Side-chain requirements for an antibody Fv against cysteine methyltransferase

This site on cysteine methyltransferase mixes arginines with aromatic side chains, on helices bordered by loops. A binder must accommodate positive charge while covering the nonpolar surface beside it, and must supply partners for the polar groups it buries. All structures and outcomes here are computed, with each verdict resting on a predicted interface and none on an experiment.

Target sequence: MFLDSFFDRVYRLVKKIPRGKVASYGQIAWMLDSPRAARQVGWAMRRSPKGLPWQRVVRADGSIAVGVDGGVCRALLEAEGVLFLPDGRVDMRACRWNGKG

Starting Fv: VH: QVQLVQSGAEVKKPGSSVKVSCKASGYTFTKYLIEWVRQAPGQGLEWMGIIDPDDDLIDYNQRFKGRVTITADESTSTAYMELSSLRSEDTAVYYCARQSIFRSIDDALWGQGTLVTVSS VL: DIVMTQTPLSLSVTPGQPASISCRSSQSLLIVSDENRLHWYLQKPGQSPQLLIYEASNRASGVPDRFSGSGSGTDFTLKISRVEAEDVGVYYCMQSLHLPFTFGQGTKLEIK

The predicted pose of the binder on its target:
């Protein structure tokens, strides 16, 4: 049986995050029926393919993960209309993707 | 000049441990991943594990789980790989290699290798 | 683990002649961006491995254009249009799609 790799499944899901919304690493792992795999999502995102909206993946508290260019990430998200709290975290109450279309 | 310089060759007895260092220079240490790969004499390449020095995110090849420890020291721009409970089949050249965090693997850079000989 | 299978394991070539090395993966390496997580390395005698081709078909910096990579999914090929003496060594394909990353067994290229 030939199955898609976990990294490829991560990329397919991340591509579905709408402009102006974000998802957490743990949320992506949970949506892929792999709730303990947030670390593997982290590795996948470090190797994201060209054109992937990698900036739309943040930590559960809205902070931008270590290991990505935080300045570039924030600039892209602000251009999409993503709101930031005064402490520099994404406003997850306003901007977290609900996992639907 | 961008380079990875590894510690020198080691001769070890079975049951002991070895710690190989990999010092980076000429680039920002925390912007790249470090992988470890080994090669037994006359054999192919075997991937051991990877670390992101920026936040110490680490993953290992399960073949080595429990015996390998990978660390990074940002203050000295040095990565380390420690292999414990050494066996004769661990005799190999151990390489560190730099991997880009973003987008381009064409930034690959390898250390010169460290021969570890395990003999009784 | 993704198994990478190279053929042939050994190749003896007259200088100036072409060479071709095949790599097959046990799972597709193609991702949604149409990139393939497949790379080729050359290890010359006494040296560390060096990157030749990344993402199936892109030559690394400083690699001569007589080297080319092709293929997608599970089947990949490295070609050398005219083998030179400096091309001697062991060629490895490597996948970077799924942890642990894995290499093919290697193909030793020798000059007749």
């Amino acid at each position: 049986m030939f199955l898609d790799s976990f990294f490829d499944r991560v990329y397919r899901l991340v591509k579905k995050i709408p402009r102006g919304k974000v998802a957490s690493y743990g949320q992506i792992a949970w949506m892929l029926d792999s709730p303990r795999a947030a670390r593997q999502v982290g590795w996948a995102m470090r190797r994201s393919p060209k054109g992937l909206p990698w900036q739309r993946v943040v930590r559960a508290d809205g902070s931008i993960a270590v290991g990505v260019d935080g300045g570039v990430c924030r600039a892209l998200l602000e251009a999409e209309g993503v709101l930031f709290l005064p402490d520099g975290r994404v406003d997850m109450r306003a901007c977290r993707w609900n996992g639907k279309g | 000049q961008v380079q990875l310089v590894q510690s020198g060759a080691e001769v070890k007895k079975p049951g002991s441990s070895v710690k190989v260092s990999c010092k980076a220079s000429g680039y920002t240490f925390t912007k790249y991943l470090i992988e470890w790969v080994r090669q037994a004499p006359g054999q192919g390449l075997e991937w051991m594990g990877i670390i992101d020095p920026d936040d110490d995110l680490i993953d290992y090849n399960q073949r080595f789980k429990g015996r390998v420890t990978i660390t990074a020291d940002e203050s000295t721009s040095t990565a380390y790989m420690e292999l414990s409970s050494l066996r004769s089949e661990d005799t190999a050249v151990y390489y560190c290699a730099r991997q880009s965090i973003f987008r381009s693997i064409d930034d690959a850079l390898w250390g010169q290798g460290t021969l570890v000989t395990v003999s009784s | 683990d993704i198994v990478m299978t190279q053929t042939p394991l050994s190749l003896s070539v007259t200088p100036g002649q072409p060479a071709s090395i095949s790599c097959r993966s046990s799972q597709s390496l193609l991702i949604v961006s149409d990139e393939n997580r497949l790379h080729w390395y050359l290890q010359k005698p006494g040296q560390s491995p060096q990157l030749l081709i990344y993402e199936a078909s892109n030559r690394a910096s400083g690699v001569p254009d007589r080297f080319s990579g092709s293929g997608s999914g599970t089947d990949f090929t490295l070609k050398i249009s005219r083998v030179e003496a400096e091309d001697v060594g062991v060629y490895y394909c490597m996948q970077s799609l799924h942890l642990p990353f894995t290499f093919g067994q290697g193909t030793k290229l020798e000059i007749k």

The prefixes H: and L: mark the binder's heavy and light chains, and unprefixed residues belong to the target. Numbering is sequential along each chain and follows no antibody convention. Each variant is built on and compared with the running best, initially the starting Fv.

(1) The substitution of L:serine 96 to aspartate alters a CDR-L3 residue that only grazes Arg47. Predicted binding is essentially unchanged, and serine stays. The aspartate forms a salt bridge with Arg47, but the cost of desolvating a carboxylate may cancel the benefit.

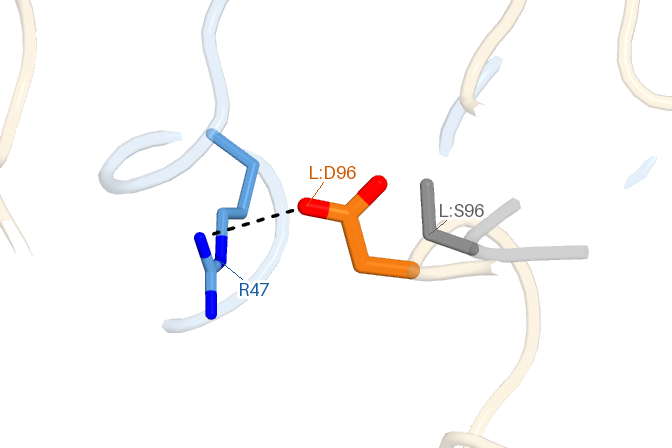
L:serine 96 to aspartate beside Arg47, with the old side chain gray, the new one orange and target residues blue. The close-ups each come from a single predicted structure, whose polar contacts are dashed; the text goes by what most predictions agree on, which may be fewer bonds.

(2) In CDR-H2, H:aspartate 54 to glycine removes a side chain lying against Val66. The change is computed to be favorable and gives the new running best. Glycine hardly meets Val66, but H:Asp55 gains a hydrogen bond to that residue's backbone, while H:Asp52 packs against Trp43 and H:Asp59 hydrogen-bonds to it. Added flexibility or reduced crowding of negative charge may let the loop settle.

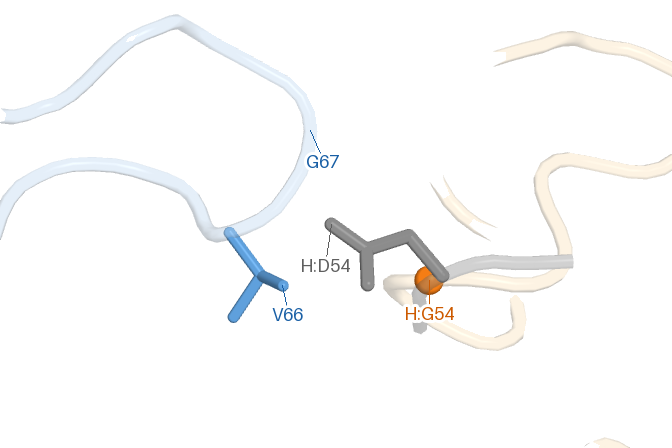
H:aspartate 54 to glycine, near Val66 and Gly67.

(3) This variant combines L:leucine 97 to isoleucine with L:histidine 98 to glutamine. The leucine rests on Ser5, whereas the histidine has no persistent partner. Together they are predicted to improve binding, and both are carried forward. L:Ile97 still meets Ser5, L:Gln98 brushes Ser5, Phe6 and Phe7, and L:Phe101 now packs against Phe7. CDR-L3 may fit this segment better, although this comparison cannot apportion the credit.

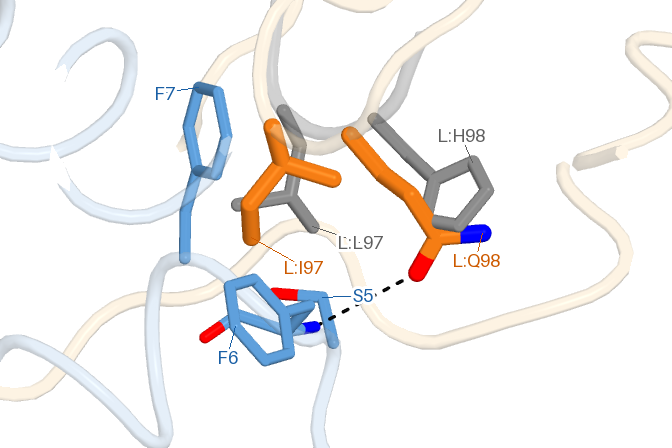
L:leucine 97 to isoleucine and L:histidine 98 to glutamine, alongside Ser5, Phe6 and Phe7.

(4) In CDR-L1, L:serine 33 to histidine accompanies L:arginine 37 to lysine. The serine touches Pro49, while the arginine lies against Arg47 and hydrogen-bonds to its backbone and to Tyr11. The pair is computed to be neutral and is not retained. Histidine gains hydrogen bonds to Lys15 and the Lys50 backbone, and lysine preserves the Arg47 contacts without the bond to Tyr11. Lysine may be an adequate replacement, or gains and losses may offset each other.

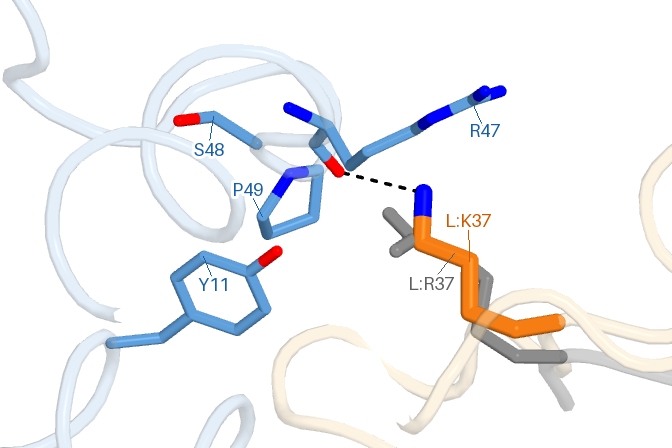
L:arginine 37 to lysine, among Tyr11, Arg47, Ser48 and Pro49.

(5) Changing H:aspartate 55 to glutamate lengthens a side chain that forms salt bridges with Arg46 and Arg59 and touches Val66. Modelled binding remains about level, so aspartate is kept. Glutamate holds Arg59 but exchanges the Arg46 bridge for contact with Ala65 and a hydrogen bond to the Val66 backbone, apparently an even trade.

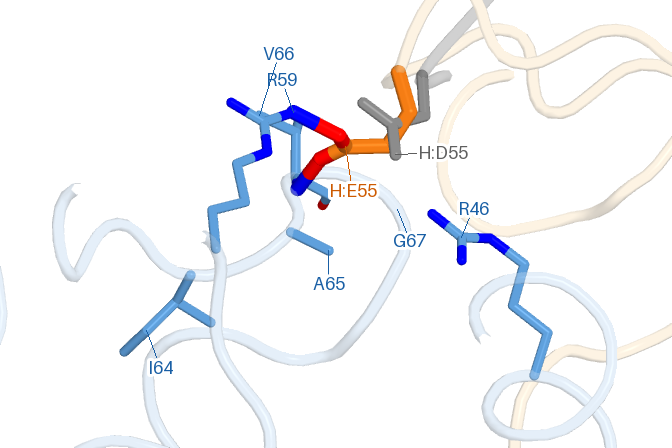
H:aspartate 55 to glutamate, with Arg46, Arg59, Ala65 and Val66.

(6) Here H:aspartate 55 to tyrosine is paired with L:isoleucine 31 to arginine. The aspartate bridges Arg46 and Arg59, and the isoleucine sits against Asp8, Tyr11 and Pro49. The combination is predicted to impair binding severely and is discarded. The complex cannot be modelled reliably, so its contacts are unknown. Lost salt bridges, a charge placed in a packing position, or both could be responsible.

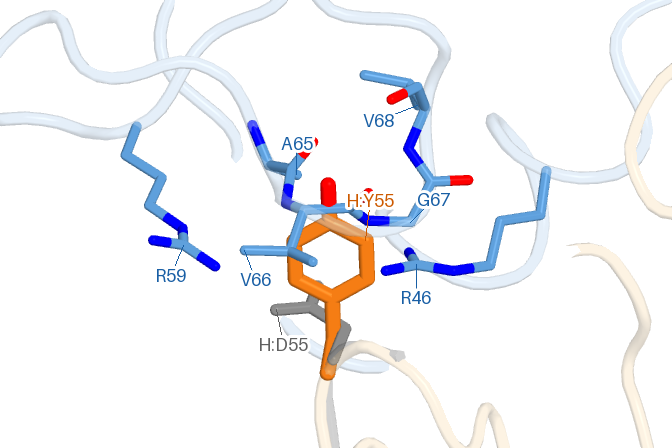
H:aspartate 55 to tyrosine, laid onto the earlier design's pose near Arg46, Arg59 and Val66.

(7) With L:arginine 37 to threonine, a short side chain replaces one that reaches Tyr11 and Arg47. This is computed to be unfavorable, and arginine remains. Threonine makes no lasting target contact, and H:Gln99 loses its hydrogen bond to Arg47. The new residue probably cannot span the gap to the target backbone.

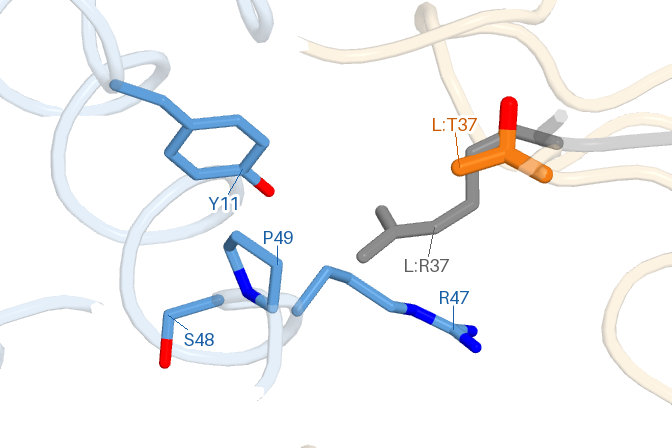
L:arginine 37 to threonine, facing Tyr11, Arg47, Ser48 and Pro49.

(8) The substitution of L:phenylalanine 101 to tyrosine adds a hydroxyl to a ring packed against Phe7 and Arg47. It makes little difference to predicted binding and is not adopted. Tyrosine only skims both residues, which suggests that close packing here contributes modestly.

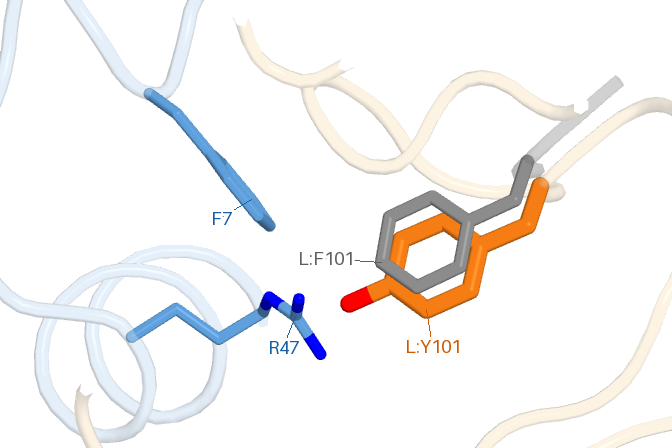
L:phenylalanine 101 to tyrosine, beside Phe7 and Arg47.

(9) Changing L:isoleucine 97 to leucine restores the starting residue at the Ser5 contact. The computed effect is neutral, and isoleucine stays. Leucine likewise rests on Ser5, while the bond from L:Arg37 to Tyr11 and the packing of L:Phe101 on Phe7 lapse without evident net cost. Since the isomers perform alike, L:Gln98 probably accounts for most of the gain in variant 3.

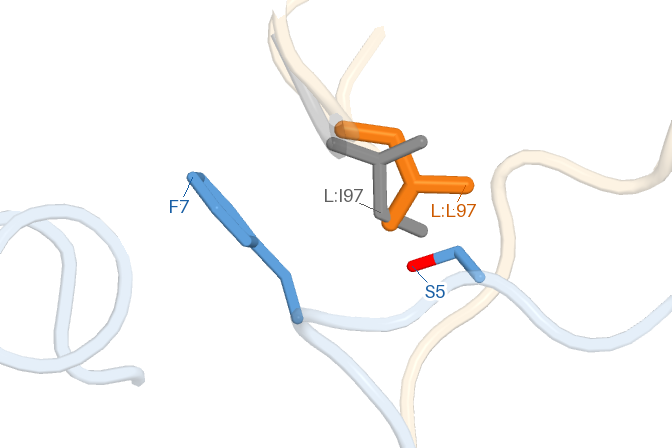
L:isoleucine 97 to leucine, near Ser5 and Phe7.

(10) The substitution of H:leucine 57 to phenylalanine enlarges a residue nestled among Arg39, Gly42, Trp43 and Arg46. It is predicted to impair binding, leaving the running best in place. The ring touches the same residues, although H:Asp52 loses contact with Trp43. The contacts explain little, but a bulky, rigid ring may fit this helical surface less well.

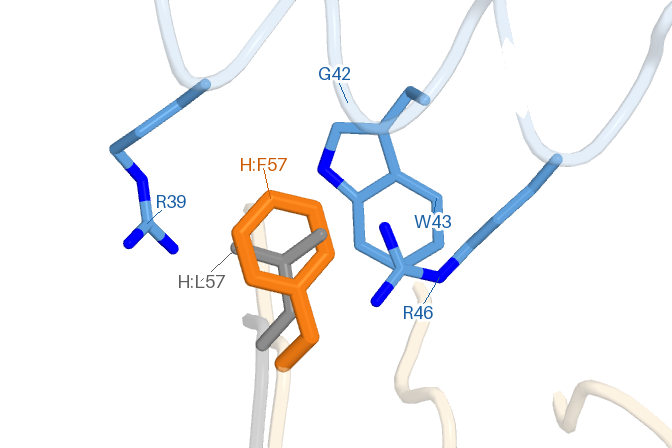
H:leucine 57 to phenylalanine, against Arg39, Gly42, Trp43 and Arg46.

(11) In L:arginine 37 to valine, a small hydrophobic residue replaces the hydrogen-bond partner of Tyr11 and the Arg47 backbone. The result is computed to be unfavorable and is set aside. Like threonine, valine finds no stable contact, supporting the inference that this position needs a long hydrogen-bond donor.

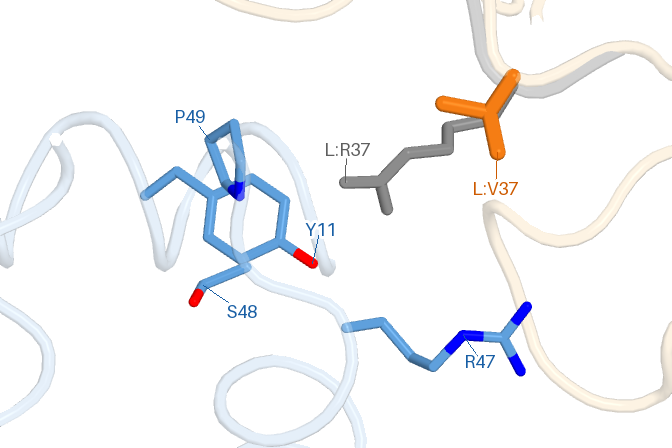
L:arginine 37 to valine, with Tyr11, Arg47, Ser48 and Pro49.

(12) Changing L:isoleucine 97 to phenylalanine puts an aromatic ring at the Ser5 contact. This is predicted to impair binding, so isoleucine is retained. The ring still meets Ser5, and L:Glu35 gains contacts with Pro49 and Lys50, but L:Ile31 parts from Asp8 and H:Asp59 loses its hydrogen bond to Trp43. The extra bulk may shift the wider interface.

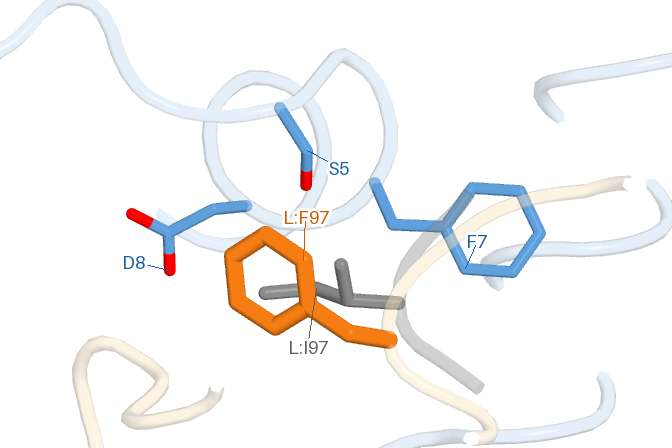
L:isoleucine 97 to phenylalanine, beside Ser5, Phe7 and Asp8.

(13) With L:isoleucine 97 to threonine, the residue against Ser5 becomes smaller and polar. The substitution is computed to be favorable and enters the running best. Threonine keeps the packing and adds a hydrogen bond to Ser5, its backbone bonds to that of Phe7, and L:Gln98 settles against Phe6. A compact side chain bearing a hydroxyl probably lets the main chains approach closely enough to pair.

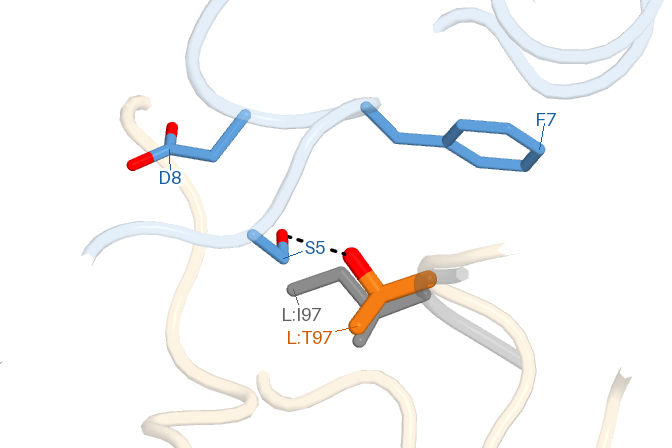
L:isoleucine 97 to threonine, beside Ser5, Phe7 and Asp8.

(14) This variant joins H:leucine 57 to arginine with L:valine 32 to isoleucine. The leucine contacts Arg39, Gly42, Trp43 and Arg46, while the valine touches Tyr11, Arg12 and Lys15 and bonds through its backbone to Asp8. The pair is predicted to impair binding, and neither is kept. H:Arg57 retains only the Trp43 packing and lies near Arg46 and Arg59, and L:Ile32 loses Tyr11. Charge repulsion is a plausible cause, though neither substitution is tested alone.

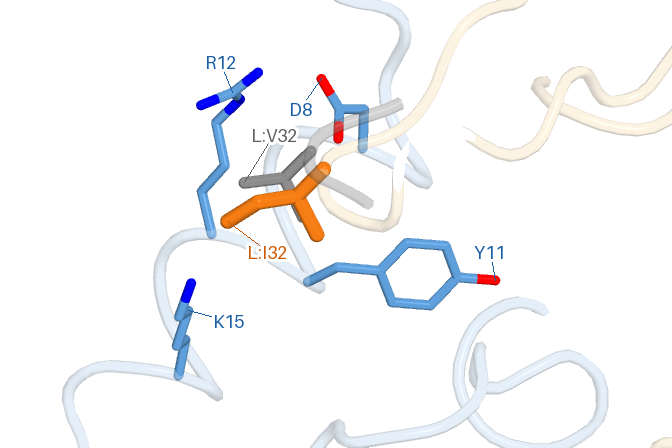
L:valine 32 to isoleucine, among Asp8, Tyr11, Arg12 and Lys15.

(15) In CDR-L1, L:isoleucine 31 to lysine accompanies L:glutamate 35 to leucine. The isoleucine lies against Asp8, Tyr11 and Pro49, whereas the glutamate scarcely reaches Pro49 and Lys50. The variant is computed to be strongly unfavorable and is dropped. No dependable arrangement of the complex emerges. As in variant 6, a positive charge replaces L:Ile31, which casts suspicion on that change without isolating it.

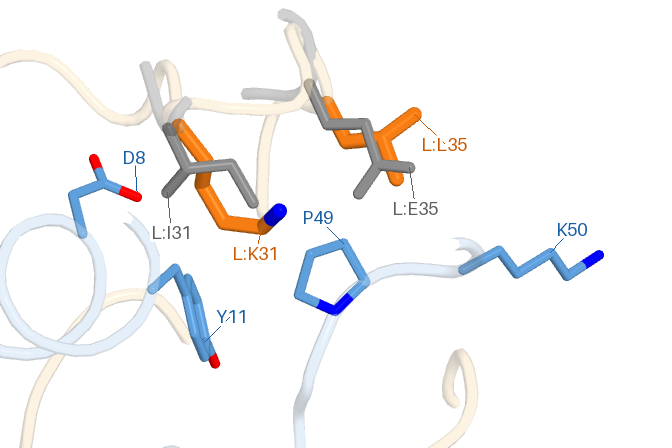
L:isoleucine 31 to lysine and L:glutamate 35 to leucine, with Asp8, Tyr11, Pro49 and Lys50.

The best design overall is variant 13, which differs from the start by H:Gly54, L:Thr97 and L:Gln98. Its predicted binding is far better than that of the starting Fv, with moderate confidence in the modelled interface.

Final Fv: VH: QVQLVQSGAEVKKPGSSVKVSCKASGYTFTKYLIEWVRQAPGQGLEWMGIIDPGDDLIDYNQRFKGRVTITADESTSTAYMELSSLRSEDTAVYYCARQSIFRSIDDALWGQGTLVTVSS VL: DIVMTQTPLSLSVTPGQPASISCRSSQSLLIVSDENRLHWYLQKPGQSPQLLIYEASNRASGVPDRFSGSGSGTDFTLKISRVEAEDVGVYYCMQSTQLPFTFGQGTKLEIK

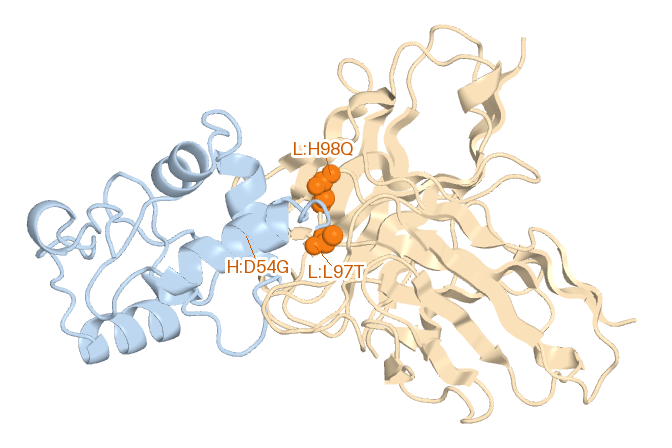
The final complex, with the target pale blue, the binder pale orange and side chains that differ from the start as orange spheres.

Against this target, the predictions favor a heavy chain that combines acidic and aliphatic side chains. H:Asp52, H:Asp55 and H:Asp59 form salt bridges with the cluster of Arg39, Arg46 and Arg59, while H:Leu33, H:Ile50 and H:Leu57 cover Trp43 and H:Phe102 meets Trp54 and Val68. Of these, only H:Asp55 and H:Leu57 are varied: the former tolerates glutamate, and the latter is preferred to phenylalanine. Acidity is not useful everywhere, since glycine outperforms aspartate at H:54 and a new salt bridge from L:96 brings no computed gain.

In the light chain, the predictions favor a long donor at L:37 that reaches the Arg47 backbone, threonine at L:97 with glutamine at L:98 along Ser5 to Phe7, and probably a hydrophobic residue at L:31. They argue against short side chains at L:37 and phenylalanine at H:57 or L:97. Positive charge at H:57 or L:31 also appears best avoided, although that evidence comes only from paired substitutions.